The target was a DUF3592 domain-containing protein from Gammaproteobacteria.

Target sequence: MLAIIFSSDAFAGYNANFDGKVKRVITYTYSTQILIEVENQPTSHPECTVFGLMVIDPDTPDNIRQLVLTRLMTAYATGEVVTIGYDNKGSCVNGRMKVFRVG

Starting binder sequence: SEEKRKYAEAMGKLQPEIKKLVEKYGKKDPEKLREELVKAILKYLKTPDMLKAFKAELENEKKTGESEYDADDLENQIKATEEAIEIRKKQ

Modelled complex:
Amino acid sequence: MLAIIFSSDAFAGYNANFDGKVKRVITYTYSTQILIEVENQPTSHPECTVFGLMVIDPDTPDNIRQLVLTRLMTAYATGEVVTIGYDNKGSCVNGRMKVFRVG
Amino acid sequence: SEEKRKYAEAMGKLQPEIKKLVEKYGKKDPEKLREELVKAILKYLKTPDMLKAFKAELENEKKTGESEYDADDLENQIKATEEAIEIRKKQ
Repeated sequence: MLAIIFSSDAFAGYNANFDGKVKRVITYTYSTQILIEVENQPTSHPECTVFGLMVIDPDTPDNIRQLVLTRLMTAYATGEVVTIGYDNKGSCVNGRMKVFRVG
Repeated sequence: SEEKRKYAEAMGKLQPEIKKLVEKYGKKDPEKLREELVKAILKYLKTPDMLKAFKAELENEKKTGESEYDADDLENQIKATEEAIEIRKKQ
């Protein structure tokens, strides 16, 4: 009975989507942070406050961050419209909305 | 918290305006940029706590070097926020 009541949100990590072309993909030589700008990214959020760029969580394992970066670079180079998954209720990193899904 | 939500709402309105101002005036007219930034900041950040929170976020971006703005444009935003803080104290 303890863990059964309502847990569906825990499986995805995100609860909202938007579609857009990738406008910027930013990496740094002094940080593992990956920041992106995407068309139609939200500028309204109940907790996040820095809306110019979205963030790939720097705590994501390196191999997974590299897969996400590759997906983003391909979308940027081709001009593909991608769906971005994010949490519209929380999950901010230094005030920025975290990206959970690309594609 | 209600205060955090109101700040986030204000930031959603302020940041697009800042981006436009930096694009328009940035390196060409930093004095005009500063003047327009002060106006925009005061328009949307209505309380001393919001101004302080914005300054802290900008200083963190300067410290980390992880911003959409370069150091000069970020410094202009910091200086404009400091000026807005001083203006609000006199009201």

Every structure and outcome described here was computed, and none has been tested in the laboratory.

The first variant, Y7→S/E66→W/E68→L, scored far below the starting design, which remained the baseline. In that design, Y7 in the binder's first helix rested on target T49. In a binder loop, E66 hydrogen-bonded to target S31 and Q33, while E68 formed a salt bridge with target R24. The swaps removed the helix's ring and both loop charges, and the model could no longer place the binder reliably. Any of the three could have been responsible.

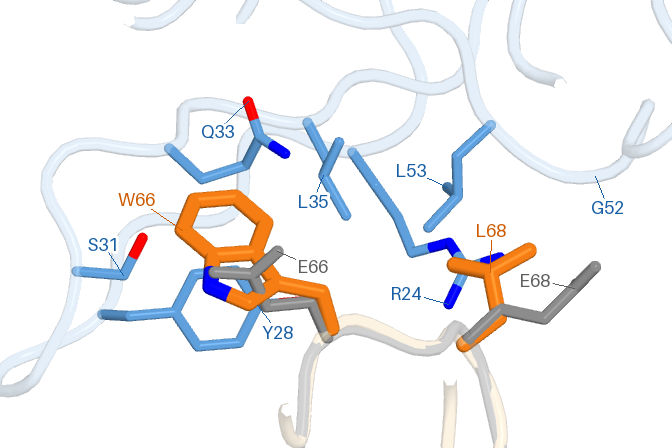
E66→W and E68→L, overlaid on the baseline pose near target R24, Y28 and Q33, with old side chains gray, new ones orange and target residues blue. Only one of the repeated predictions is pictured each time, with dashes for its possible hydrogen bonds; the text goes by what most predictions agree on, which may be fewer bonds.

With E68→A/Q77→I, predicted affinity fell sharply. Alanine lacked the carboxylate that had paired with target R24 and offered less surface to target G52 and L53. Binder Q77, in the fourth helix, had made no lasting contact with the target, but isoleucine there might have disturbed the binder's own packing. No dependable complex emerged to distinguish these possibilities.

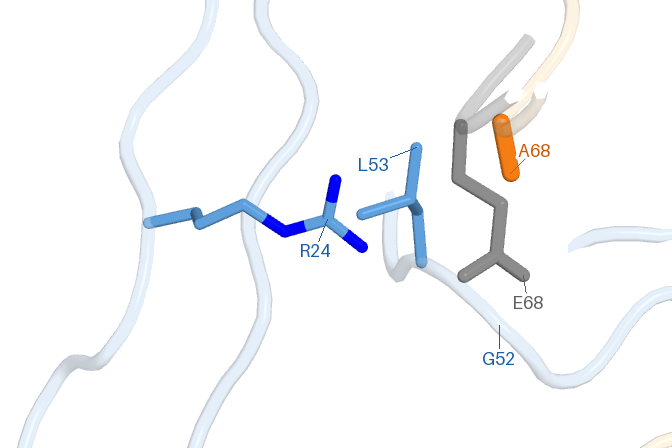
E68→A on the baseline pose, beside target R24, G52 and L53.

Y44→H/E61→Q came out ahead in the prediction and became the baseline. Binder position 44, in the second helix, had no regular target partner before or after, and position 61, in the third, continued to graze target V50 and R96. Contacts shifted elsewhere. The backbones of binder T64 and G65 gained hydrogen bonds to target Y30 and Y28, respectively, and binder K19 no longer crowded the like charge of target R24. Binder E57 settled against target V50, while both it and binder Q15 lost hydrogen bonds to target T49. A small reseating may explain the gain, which could not be assigned to either swap alone.

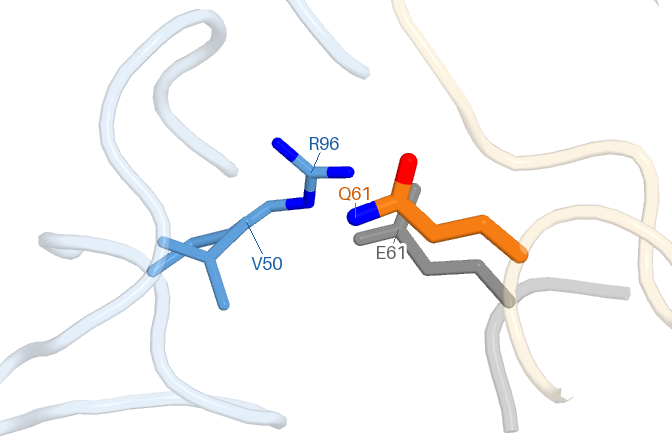
E61→Q with target V50 and R96.

Q15→F/K19→R/E68→G was predicted to be strongly deleterious. In the baseline, binder Q15 hydrogen-bonded to the backbone of target F51, binder K19 paired with target E37, and binder E68 now held target R24 through its backbone. Arginine preserved the charge at 19, but a phenyl ring could not replace the amide's hydrogen bond, and glycine may have loosened the loop. The variant found no well-defined position on the target.

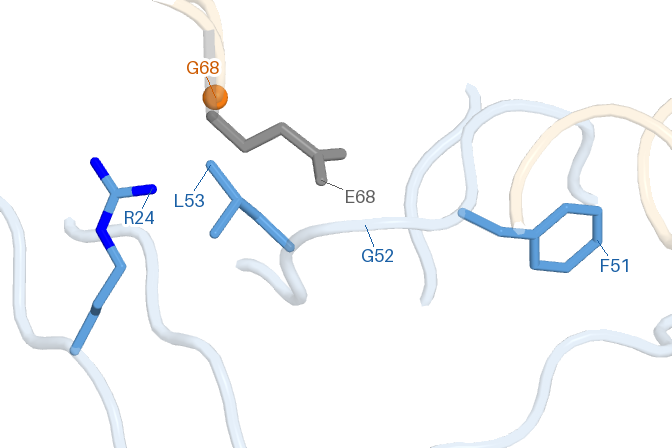
E68→G superimposed on the baseline pose, with target R24, F51, G52 and L53.

Predicted affinity was also much lower for R5→K/A8→E/S67→G, whose docking was uncertain. All three original residues had only brushed the target: binder R5 at target P46, A8 along the target loop around E47, and S67 near target Y28 and R96. Glutamate at 8 brought bulk and negative charge toward target E47, a plausible penalty, although added flexibility at 67 could also have contributed.

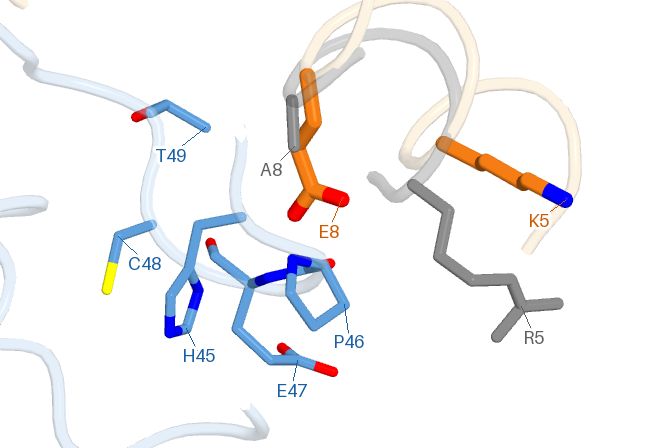
A8→E and R5→K beside the target loop from H45 to T49.

The variant R5→K/M11→Y/G65→F came out far behind in the prediction. Binder M11 had lain against target T49, and the backbone of binder G65 had bonded to target Y28. Neither contact could be followed in the poorly determined new complex. Glycine can adopt backbone angles that are costly for other residues, so phenylalanine may have distorted the loop, while tyrosine may have fitted less readily than flexible methionine.

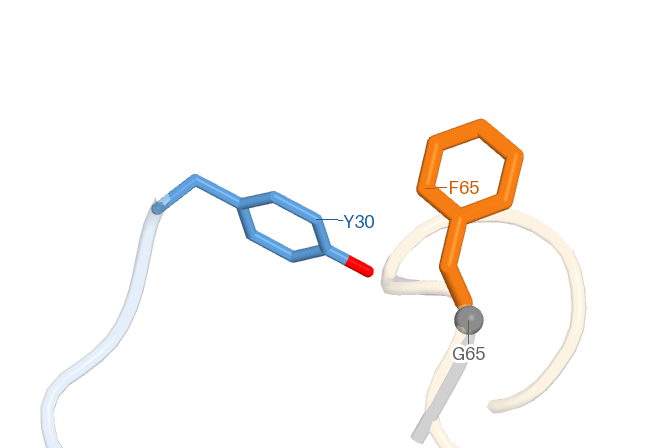
G65→F laid onto the baseline pose next to target Y30.

G12→N/Q15→A/E68→K scored far below the baseline and had no reliable binding geometry. Asparagine added a side chain where binder G12 had skimmed target T43 and F51, and alanine removed the amide that linked binder Q15 to the backbone of F51. Lysine at 68 placed a positive charge near target R24. Crowding, lost hydrogen bonding and repulsion were all reasonable explanations.

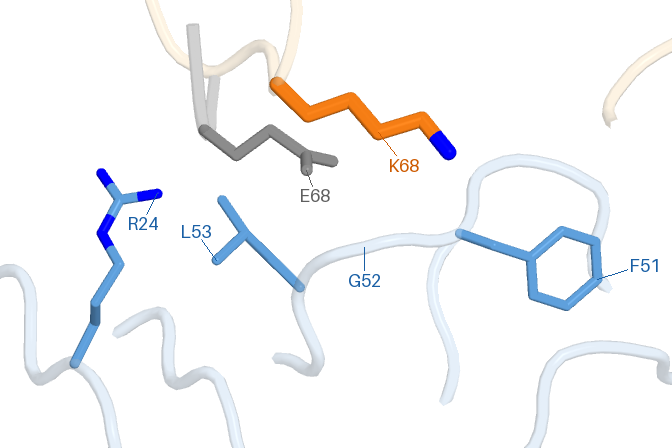
E68→K among target R24, F51, G52 and L53.

On making E66→Y/E68→A/N76→Q, predicted affinity rose, and all three swaps entered the baseline. Binder Y66 kept the glutamate's packing against target Y28 and Q33 and extended it to Y30 and S31. It gave up the hydrogen bond to Q33 but retained the one to S31, along with its backbone bond to target R96. Tyrosine probably suited this aromatic and polar patch by offering both a broad ring and a hydroxyl.

Binder A68 lost contact with target G52 but still touched L53 and bonded to R24 through its backbone. Binder position 76 had no steady target contact in either form, and binder Q15 lost its bond to target F51. Since E68→A had earlier fared badly alongside Q77→I, its accompanying swaps evidently mattered, and a negative charge at 68 was dispensable in this setting.

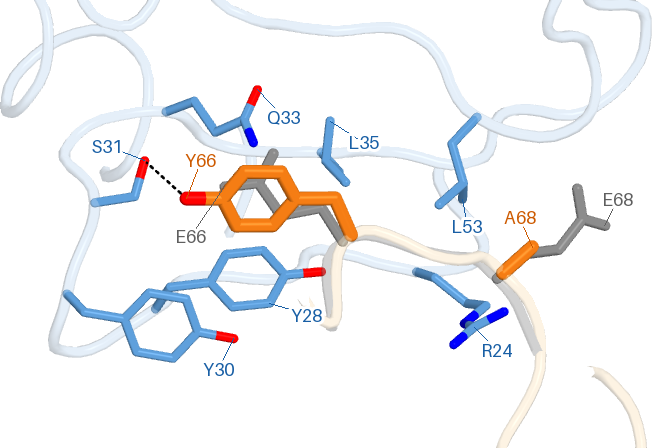
E66→Y and E68→A with target R24, Y28, Y30, S31, Q33 and L53.

Against this baseline, R5→K/A8→I/A68→G was predicted to be highly deleterious. Binder A8 had nestled against target E47, where branched isoleucine may have been too large, and glycine at 68 removed the methyl group beside target L53. The complex became ill-defined. The conservative R5→K, at the fringe near target P46, had now appeared in three poor variants and could not be assumed harmless.

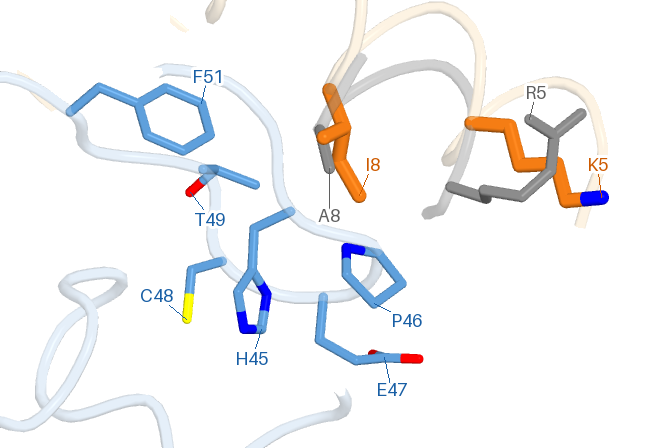
A8→I and R5→K along target H45 to T49 and F51.

Predicted affinity fell steeply with K4→Y/S67→M, and the binder's placement became doubtful. Binder K4 had made only glancing contact with target E47, as had binder S67 with target I26, Y28, L53 and R96. Such light contacts did not explain so large a loss, though there may have been too little room for methionine.

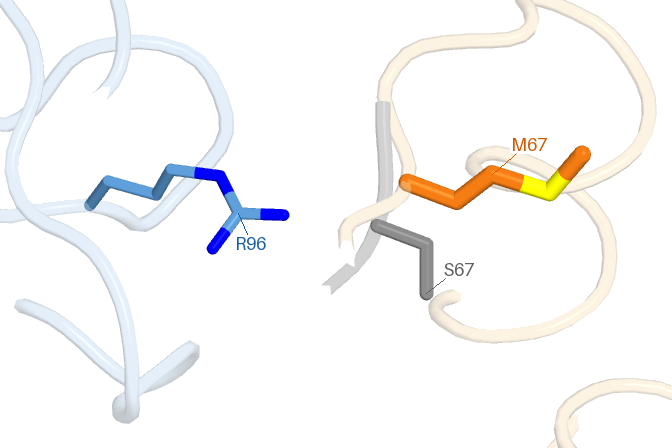
S67→M beside target R96.

Y7→H/G12→S/Q61→Y finished far behind the baseline in the prediction, with no trustworthy arrangement of the two chains. Histidine offered a smaller, more polar ring where binder Y7 had covered target T49. The other swaps added bulk at sites of faint contact, binder 12 near target T43 and F51 and binder 61 near target V50 and R96. Either the reduced packing or the extra volume might have unseated the helices.

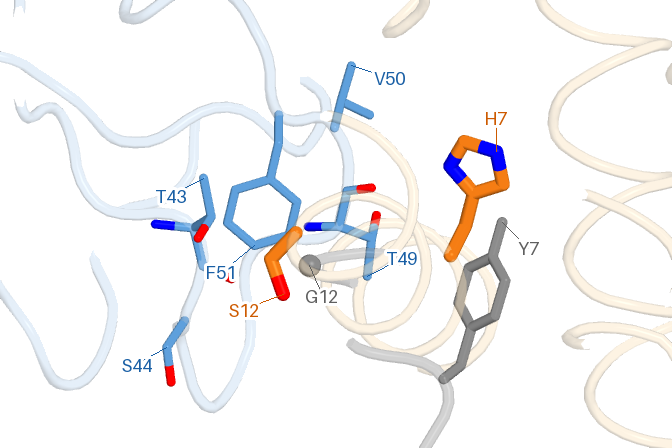
G12→S and Y7→H on the baseline pose, facing target T43, S44, T49, V50 and F51.

For R5→N/Q15→S, predicted affinity was far lower. Binder Q15 had by now come to lean on target F51 without a hydrogen bond, and serine was probably too short to do the same. Binder R5 had scarcely reached target P46, but asparagine is a poorer helix former than arginine and may have weakened the first helix. The modelled complex was too uncertain to confirm either idea.

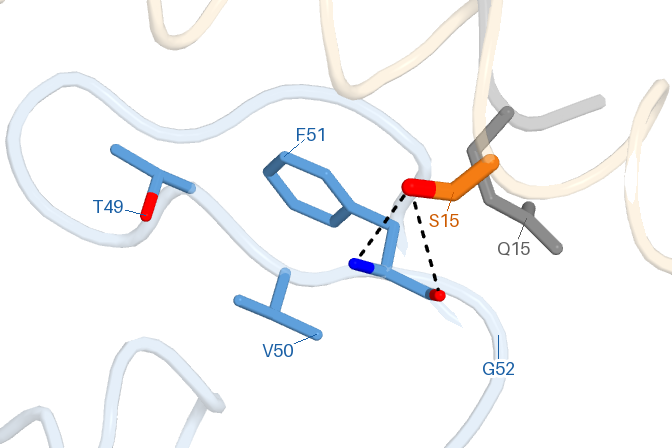
Q15→S next to target T49, V50, F51 and G52.

The pair K19→R/Y66→R scored far below the baseline and yielded no convincing complex. Binder K19 had formed a salt bridge with target E37 while lying close to the positive target K23, and arginine changed its shape but kept its charge. The swap at 66 was more drastic, taking the aromatic ring away from target Y28 and Y30 and introducing a positive charge near target R96.

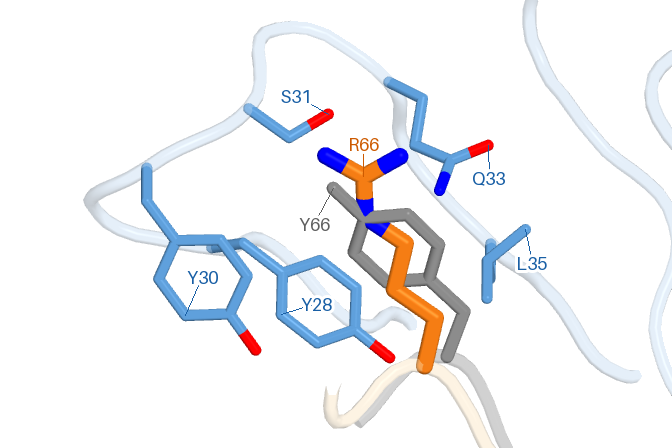
Y66→R overlaid on the baseline pose with target Y28, Y30, S31, Q33 and L35.

A large fall in predicted affinity followed Y7→I/M11→K/G65→A. Binder Y7 and M11 had both pressed on target T49, with M11 also reaching F51, so lysine brought a charge into what had been uncharged packing. Even alanine may have strained the loop at binder 65, whose backbone had bonded to target Y28. The variant had no settled orientation on the target.

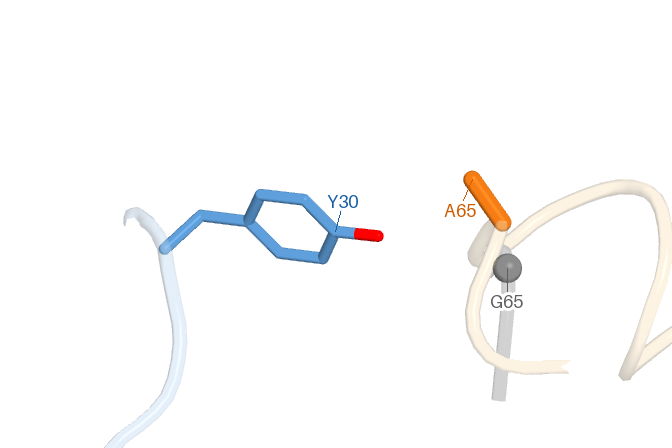
G65→A on the baseline pose, close to target Y30.

K13→R/Y66→R was predicted to be severely deleterious, again without a dependable docking. Binder K13 had merely grazed target T43, and its swap conserved charge. Arginine at 66 had now fared badly with two different mild companions. This suggested, without isolating the swap, that it was a poor substitute for tyrosine on the target's Y28 and Y30 patch.

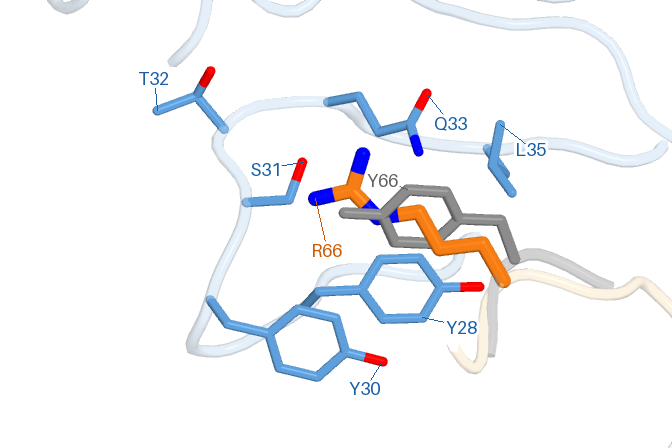
Y66→R superimposed on the baseline pose among target Y28, Y30, S31, T32 and Q33.

The swaps K27→G/P48→V/R88→K were predicted to be beneficial and were carried into the baseline. None of these binder positions touched the target consistently before or after, so the contacts did not account for the gain. Glycine may have eased the loop at 27, or valine may have suited the third helix better than proline. A contribution from lysine in the fourth helix could not be excluded.

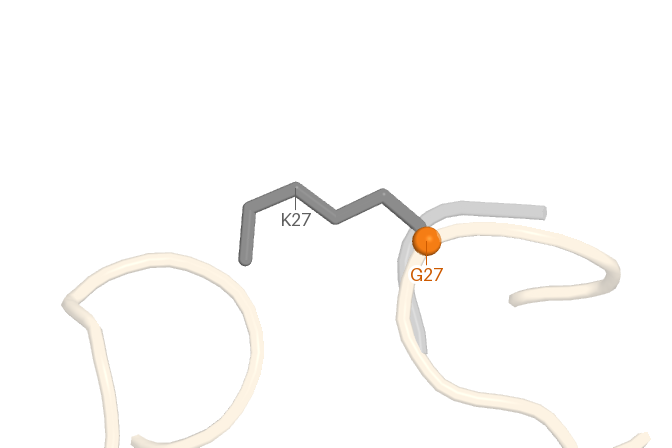
K27→G, with no target residue near enough to be drawn.

K4→N/Y7→W/A68→V came out far behind this baseline in the prediction. Asparagine removed a positive charge at the edge of target E47, and tryptophan enlarged the ring that had rested on target T49. Valine added branching next to the backbone with which binder A68 had held target R24. The larger side chains may have fitted poorly, though the model gave no firm picture of the bound state.

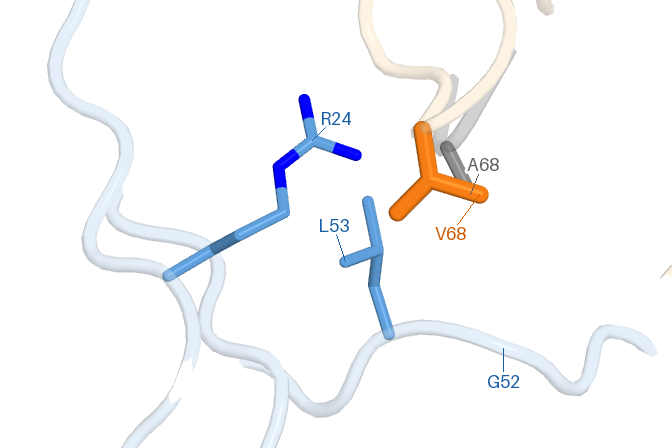
A68→V laid onto the baseline pose beside target R24, G52 and L53.

With A8→V/Q15→R/A68→T, the design scored far below the baseline and could not be positioned with confidence. Branched residues replaced both binder A8, which had skirted the target loop around E47, and binder A68, which had touched target L53. Arginine added length and charge where binder Q15 had met target F51. The result agreed with earlier signs that position 8 had little room, although that swap was again one of several.

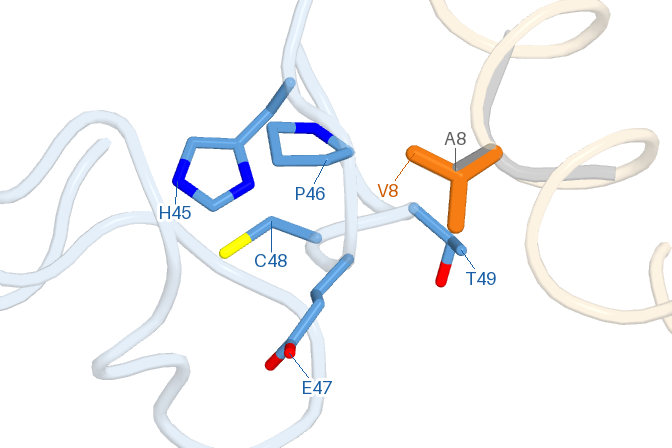
A8→V on the baseline pose, alongside target H45 to T49.

T64→E/Y66→D gave a much lower predicted affinity and was not kept. Binder T64 had bonded through its backbone to target Y30, which E64 only brushed. Binder D66 kept the backbone bond to target R96, added a salt bridge to it and hydrogen-bonded to target Q33, but lost the tyrosine's packing and its bond to target S31. The backbone bonds from binder G65 to target Y28 and from binder A68 to target R24 also disappeared, as did the contact of binder P16 with target T43. A new charge pair apparently could not compensate for a loop that sat less closely on the target.

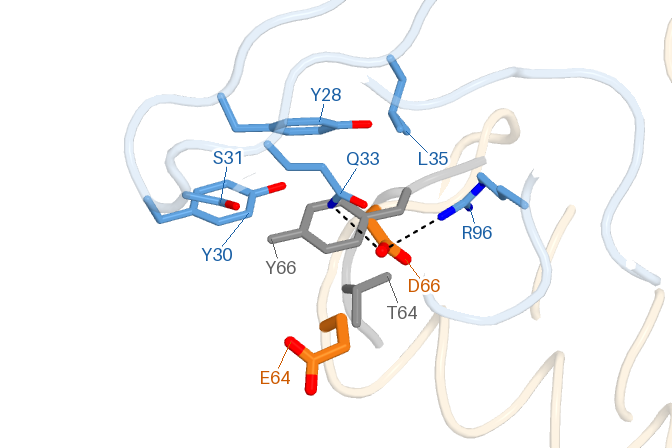
Y66→D and T64→E with target Y28, Y30, S31, Q33 and R96.

The best design overall carried K27→G/Y44→H/P48→V/E61→Q/E66→Y/E68→A/N76→Q/R88→K. It scored far above the starting design, and its interface was predicted with confidence.

Final binder sequence: SEEKRKYAEAMGKLQPEIKKLVEKYGGKDPEKLREELVKAILKHLKTVDMLKAFKAELENQKKTGYSAYDADDLEQQIKATEEAIEIKKKQ

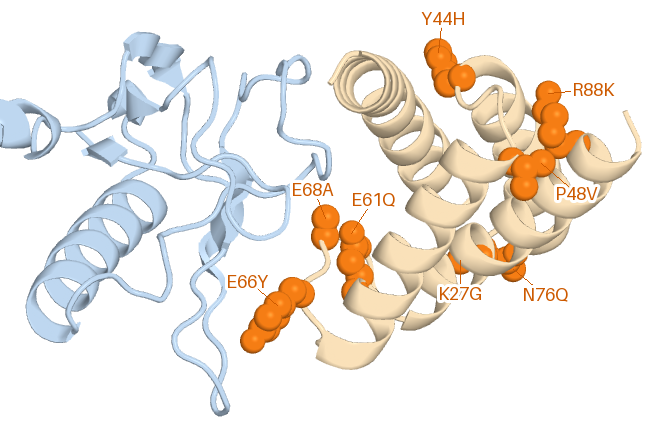
The final complex, with the target pale blue, the binder pale orange and side chains that differ from the start shown as orange spheres.

For this target, the predictions favored a binder that combined a closely fitted loop with a well-packed helix. The backbones of binder T64, G65, Y66 and A68 hydrogen-bonded to target Y30, Y28, R96 and R24, respectively, so the shape of this segment probably mattered as much as its side chains. The preferred combination was glycine at 65, tyrosine at 66 to cover target Y28, Y30 and Q33 and bond to S31, and small residues at 67 and 68. Variants with arginine, aspartate or tryptophan at 66, or with glycine, lysine, leucine, valine or threonine at 68, all fell far behind.

On the binder's first helix, the predictions favored aromatic Y7 and flexible, nonpolar M11 against target T49, with M11 and the long, neutral Q15 against target F51. Binder P16 met target T43, binder K19 supplied a positive partner for target E37, and E57 from the binder's third helix rested on target V50. The predictions argued against enlarging binder A8 or G12, whose light contacts may have reflected a tight fit. Because swaps always came in groups, these preferences were inferences about individual positions. Every gain left the sequence of the first helix intact, and each included swaps away from the interface, suggesting that the supporting fold also shaped predicted affinity.